The binder covers a mostly helical surface of a DUF3885 domain-containing protein from Bacillaceae, where a helix near the C-terminus presents aromatic and aliphatic side chains, bordered by charged residues and nearby loops.

Target sequence: MSEKTVNHKPRPLMSVSPRLYRYITEELENQYRIHSYDLQLHAIQQEDGIQVLLLFGDNFDHQKKQYFSQEELEDNQALSTFIEEVGEECKKVMIDDYFNRMAP

Starting binder, an 83-residue minibinder: QSVREDEELLARYEEMGRQLFLYLVRRAGLNEEEAQPALHPSNPEAKPARFRSLPPEEQQIFWDFLIGYRFLRRRLRRRRRAA

Nothing here has been made or assayed, so every structure and outcome is a computed prediction. Each design is compared with the reference, the best so far, which is initially the starting binder. Substitutions are always in the binder.

## Design 1

What happens when W63F and R70G are made together in helix 4?

Predicted binding is about the same. W63 packs against target I34, K91, M94 and I95 and hydrogen-bonds to the backbone of target Y32; phenylalanine keeps only K91 and M94. Glycine gives up R70's salt bridges to target D38 and D58 and its packing on M94. These losses do not explain the level result.

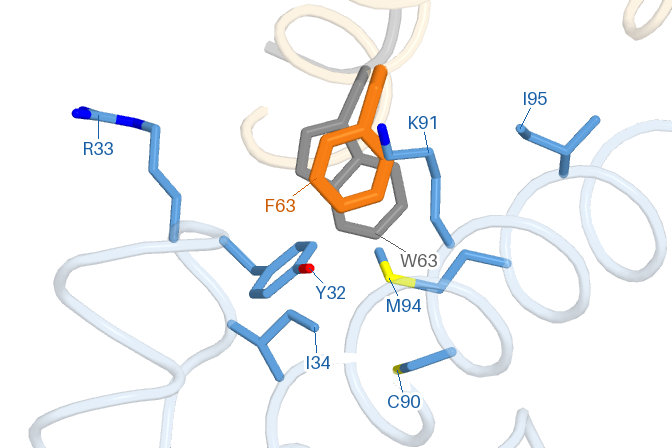
W63F near target Y32, I34, K91, M94 and I95, with the old side chain gray, the new one orange and target residues blue. Throughout, dashed lines are the polar contacts of just the one model drawn; the description keeps to bonds found in a majority of the models.

## Design 2

How does Y69F, in helix 4, compare?

It ranks level with the reference. Either ring packs against target Y98, and the binder's F65 now does too. The hydroxyl appears dispensable here.

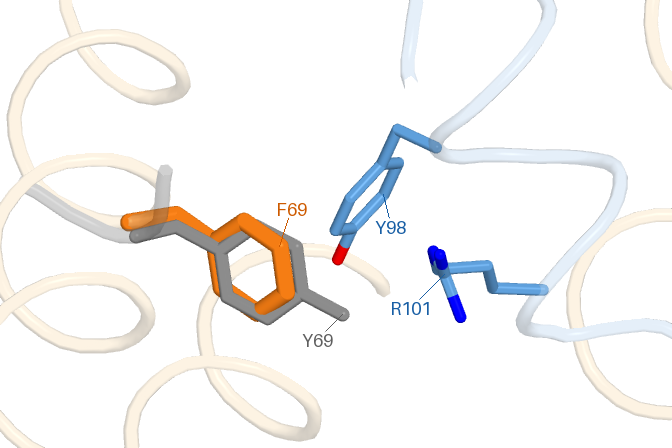
Y69F beside target Y98 and R101.

## Design 3

What does F62H do in the same helix?

It is expected to reduce affinity. F62 rests against target Y98 and F99, whereas the histidine design cannot be placed reliably on the target. A smaller, more polar ring probably suits this hydrophobic patch poorly.

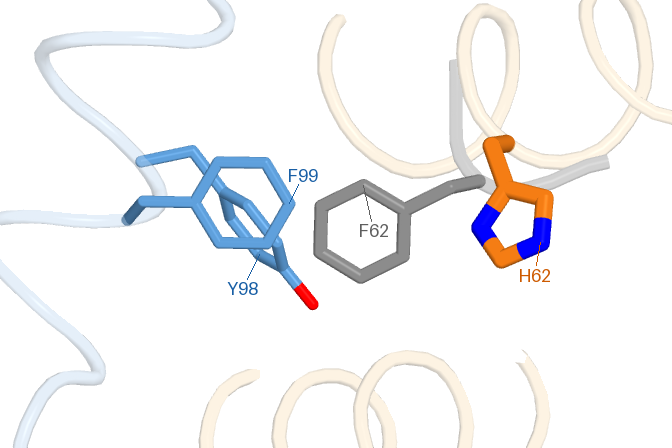
F62H with target Y98 and F99.

## Design 4

How does F51D in helix 3 fare with R70K?

The pair comes out behind in the prediction, and its binding geometry is uncertain. In the reference, F51 packs against target I95 and F99, while R70 pairs with target D38 and D58. Lysine preserves the charge, so placing aspartate against nonpolar residues is the likelier cause, though neither substitution is tried alone.

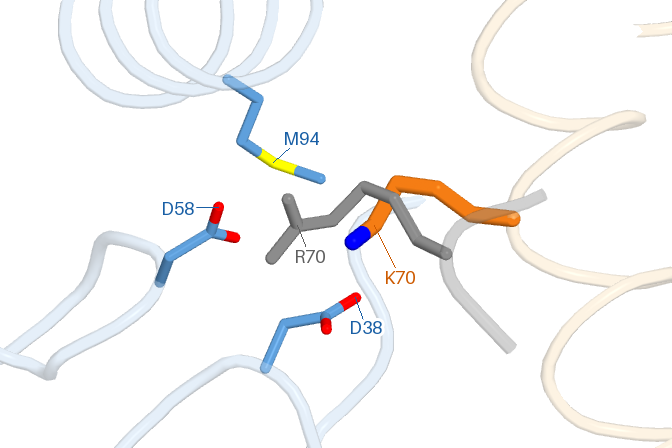
R70K near target D38, D58 and M94.

## Design 5

What follows from Q60D, in helix 4?

Expected affinity hardly moves. A hydrogen bond to target K91 gives way to a salt bridge with target R33, and the binder's R77 replaces R70 as a partner of target D58. These polar exchanges may roughly cancel.

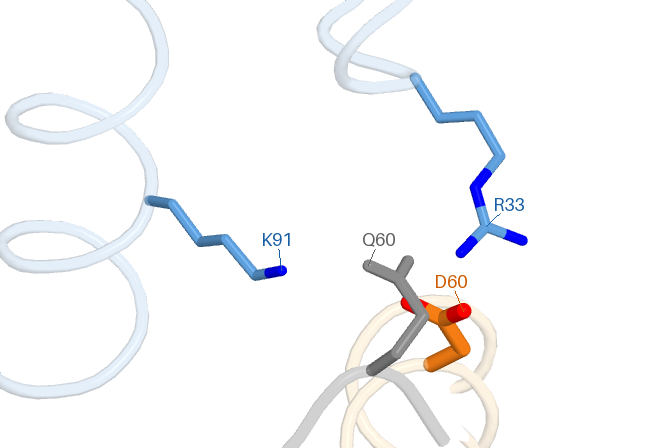
Q60D with target R33 and K91.

## Design 6

What if E14W in helix 1 accompanies R70I?

The prediction is essentially unchanged. Tryptophan retains E14's backbone hydrogen bond to target Y98 and its packing on M102, and also lies against target Y98, A103 and P104. Isoleucine keeps target M94 but loses R70's salt bridges. The effects could both be small, or could offset each other.

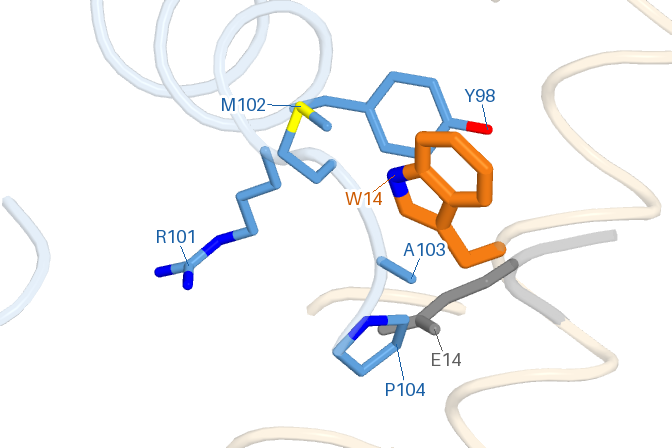
E14W among target Y98, R101, M102, A103 and P104.

## Design 7

Where do A38Y in helix 2 and F71M in helix 4 leave the binder?

It ranks about the same. Position 38 only grazes target F99 with either side chain. Methionine brushes target Y37, where F71 packed, suggesting that this ring contact is not essential.

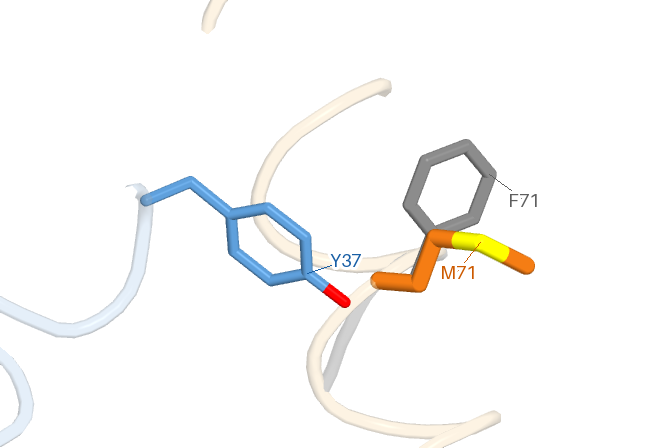
F71M beside target Y37.

## Design 8

What does R70V do alone?

There is no clear predicted gain or loss. Valine stays against target M94, now joined by the binder's L66, but cannot form salt bridges with target D38 and D58. Those bridges apparently offer little net benefit, perhaps because charged groups must shed water to pair.

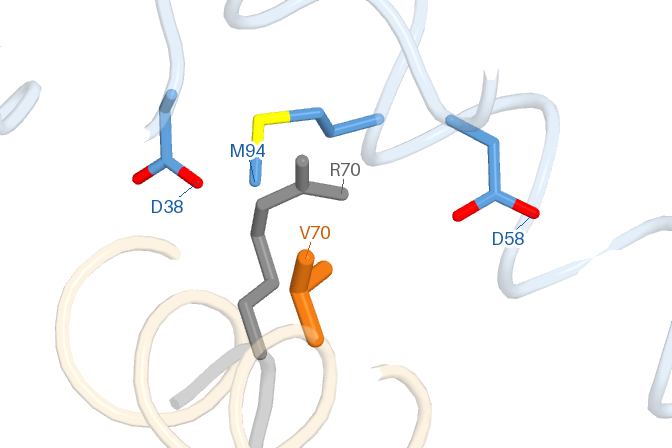
R70V with target D38, D58 and M94.

## Design 9

How do R18L and F21M, both in helix 1, perform?

Predicted binding holds steady. R18's packing on target M102 and F21's on target F99 both fade to glancing contacts. New hydrogen bonds from the binder's R74 and R77 to target D58 and N59, respectively, may compensate. The starting binder remains the reference.

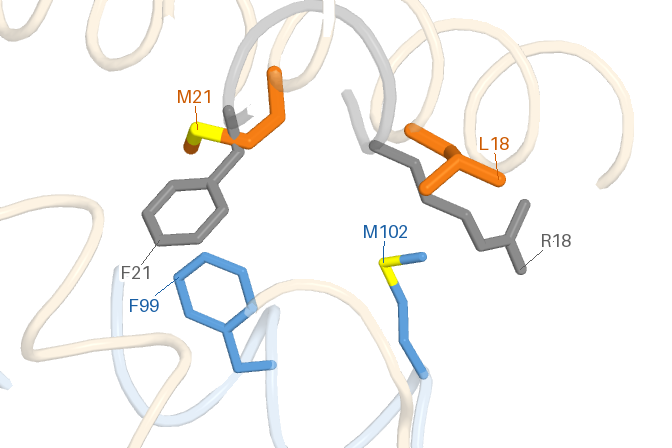
R18L and F21M near target F99 and M102.

## Design 10

What is the effect of P48M, in helix 3?

It is expected to enhance affinity. Proline packs against target D96, while methionine reaches target K92. Its flexible, nonpolar side chain may fit the hydrocarbon part of that lysine, and removing proline may steady the helix. P48M enters the reference.

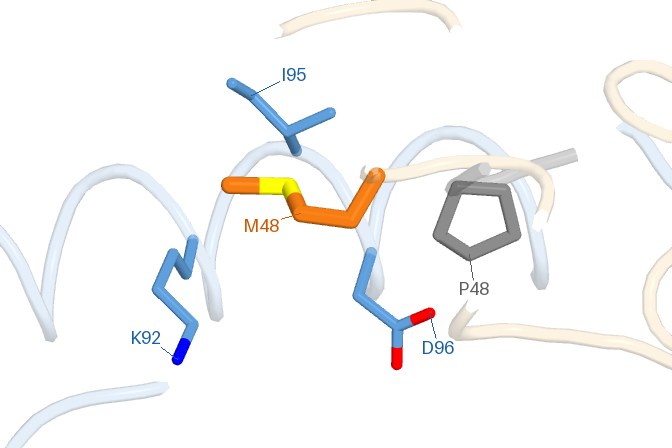
P48M with target K92, I95 and D96.

## Design 11

What comes of H40A, in a loop, with P44A, in helix 3?

This design comes out ahead in the prediction. Position 40 loses its faint contact with target P104. Position 44, which only skimmed target D96, now packs against target K92 and D96. A small, helix-friendly residue may let helix 3 settle closer, but the credit cannot be divided. Both substitutions are carried forward.

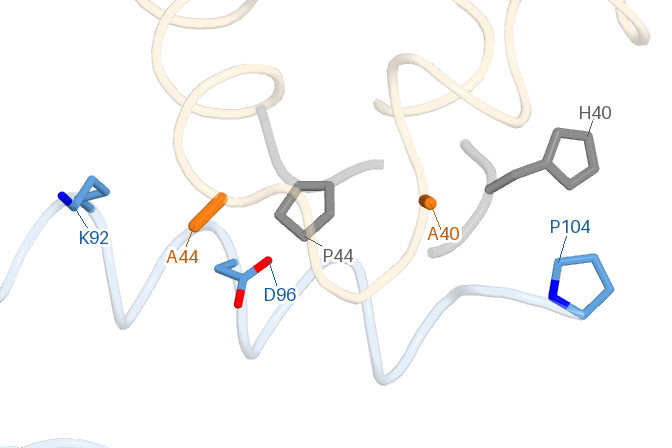
P44A and H40A near target K92, D96 and P104.

## Design 12

How does A44S combine with R73L in helix 4?

The result is a near tie in the prediction, although the binder shifts position. Serine leaves target K92 and D96 for F99 and N100, hydrogen-bonding to the latter. Leucine removes both R73's salt bridge with target D58 and its potentially repulsive approach to target R101. The binder's E45 and K47 also lose salt bridges, so gains and losses may balance. Neither substitution is kept.

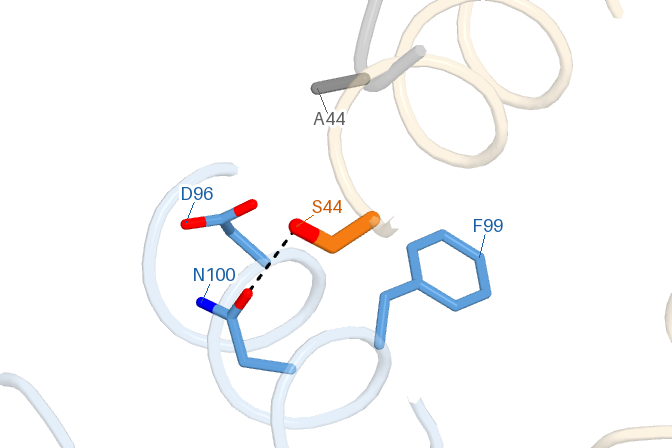
A44S with target D96, F99 and N100, the old binder overlaid on the new pose.

## Design 13

What about Y13F in helix 1 with R74K in helix 4?

Predicted binding is weaker. Position 13 loses a slight touch on target Y98. Lysine keeps R74's packing on target Y37 and adds packing and a salt bridge with target D38. The contacts do not account for the decline, and the pair is dropped.

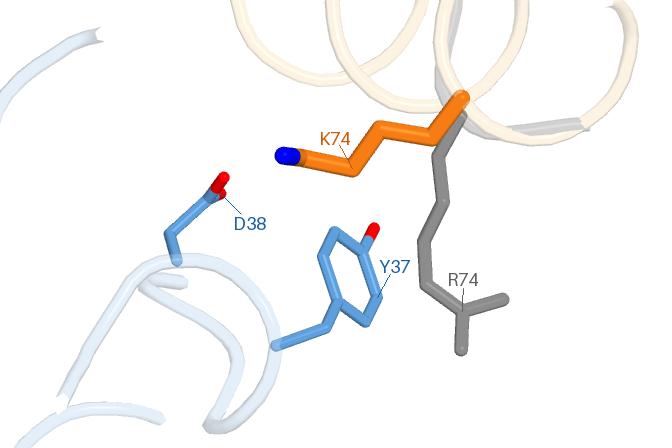
R74K beside target Y37 and D38.

## Design 14

What results from E14L together with the loop substitution N43G?

The pair gives a large predicted gain. Where glutamate lay against target M102, leucine packs against target Y98 and R101. Position 43 just grazes target D96 before and after. Leucine may fit the ring and arginine stem especially well; hydrophobicity alone seems insufficient, since tryptophan with R70I brought no gain. Glycine could also ease the turn into helix 3. Both join the reference, their separate shares unknown.

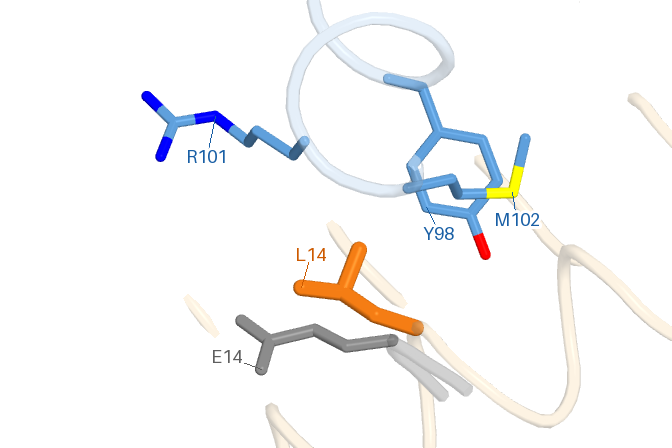
E14L with target Y98, R101 and M102.

## Design 15

How does the binder respond to F71P?

It ranks far worse. Packing against target Y37 dwindles, but that also happened with methionine in design 7 without a penalty. The likelier cause is the backbone: proline lacks an amide hydrogen and can kink helix 4, which carries much of the interface.

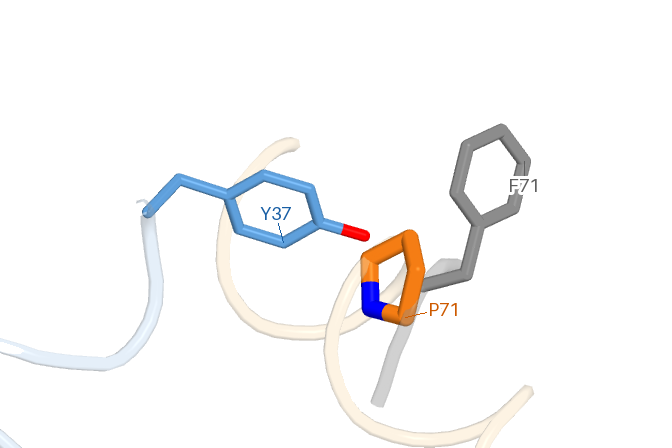
F71P beside target Y37.

## Design 16

What does K47R do in helix 3?

It brings a predicted loss. Lysine packs against target D96 and F99, forms a salt bridge with D96 and hydrogen-bonds to target N100. Arginine keeps all this, adding packing on N100 and a hydrogen bond to the D96 backbone. The contacts leave the loss unexplained, and lysine stays.

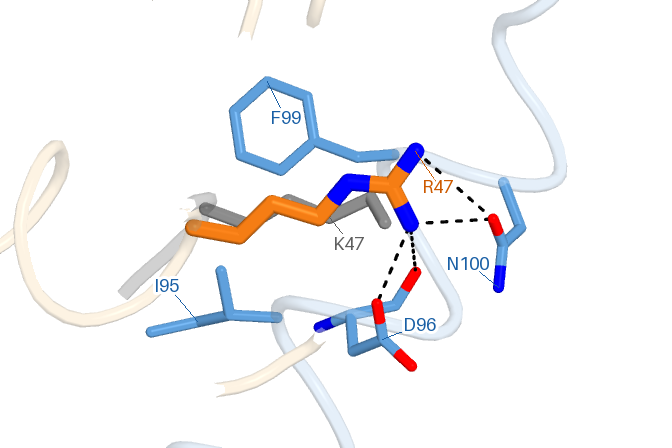
K47R with target I95, D96, F99 and N100.

## Design 17

What if the loop substitution P41E accompanies K47R?

Predicted binding is much weaker. Position 41 has no lasting target contact either way, while arginine retains only target F99, losing lysine's links to D96 and N100. The decline exceeds that of K47R alone, so P41 may help shape the loop that positions helix 3.

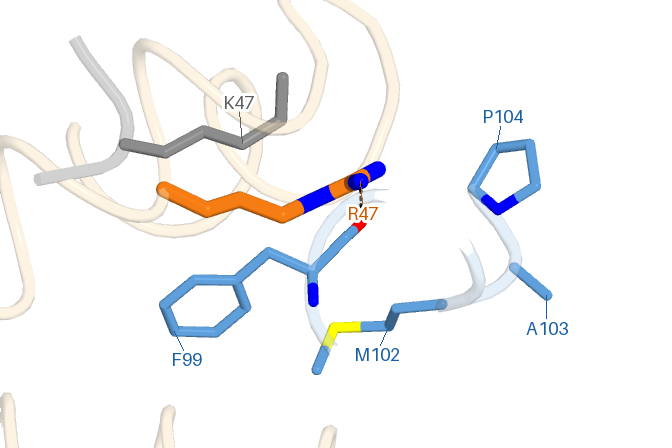
K47R near target F99, M102, A103 and P104, the old binder overlaid on the new pose.

## Design 18

How do Y69F and F71P fare together?

They come out far behind in the prediction. Position 69 loses its packing against target Y98 and R101, and proline scarcely reaches target Y37. F71P alone does comparable harm, while Y69F was neutral on the starting binder, so a distorted helix is the probable cause.

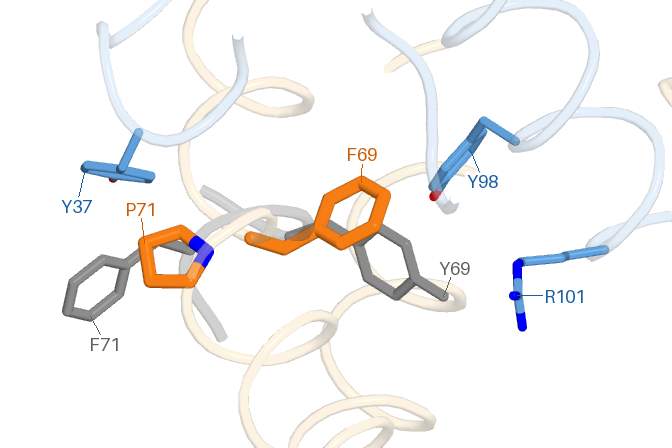
Y69F and F71P with target Y37, Y98 and R101.

## Design 19

What happens with L39V in helix 2 plus K47R?

The pair ranks worse. Neither leucine nor valine holds a steady target contact. Arginine abandons target D96 and N100, packing against F99 and M102 and hydrogen-bonding to the F99 backbone. The outcome resembles K47R alone, so L39V need not be responsible.

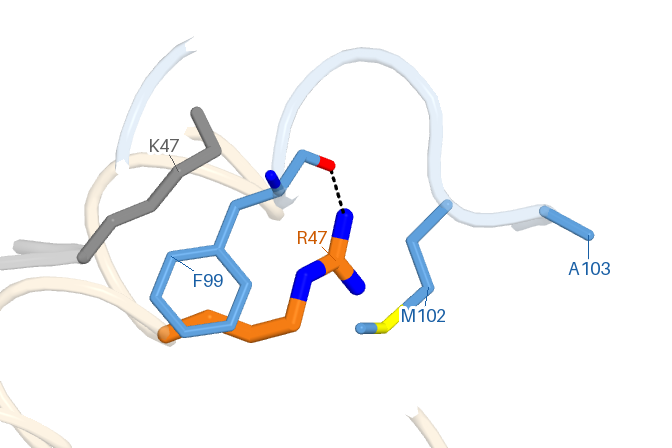
K47R near target F99, M102 and A103, the old binder overlaid on the new pose.

## What the target wants

Design 14 is the best overall, carrying E14L, H40A, N43G, P44A and P48M. It ranks far better than the start, and its interface is modelled with confidence.

Final sequence: QSVREDEELLARYLEMGRQLFLYLVRRAGLNEEEAQPALAPSGAEAKMARFRSLPPEEQQIFWDFLIGYRFLRRRLRRRRRAA

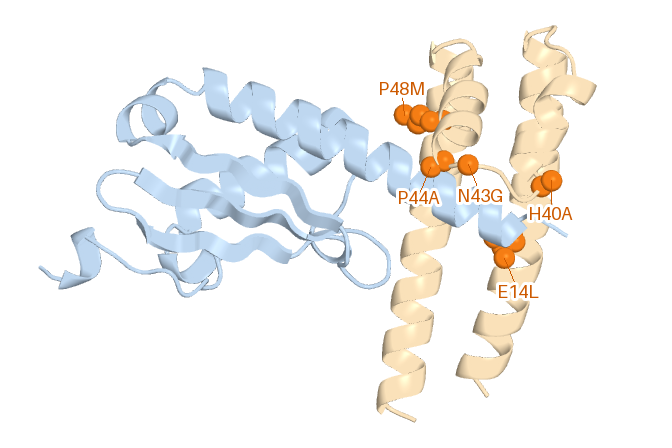
The final complex, target pale blue and binder pale orange, with side chains that differ from the start as orange spheres.

The predictions favor nonpolar cover for target M94, I95, Y98 and F99. The binder supplies it through F21, F51, F62, W63, L66 and Y69, with leucine at 14 against target Y98 and R101. Phenylalanine is preferred to histidine at 62, and aspartate at 51 is suspect.

In helix 3, they favor methionine at 48, against target K91, K92 and I95, and lysine at 47, facing target D96 and N100. Alanine at 44 belongs to a favorable pair with A40, as glycine at 43 does with L14.

Helix 4 appears to need an intact backbone more than every salt bridge: position 70 accepts valine, and 69 accepts phenylalanine. The predictions argue against proline at 71, arginine at 47 and the Y13F and R74K pair, and against assuming that extra contacts mean stronger binding.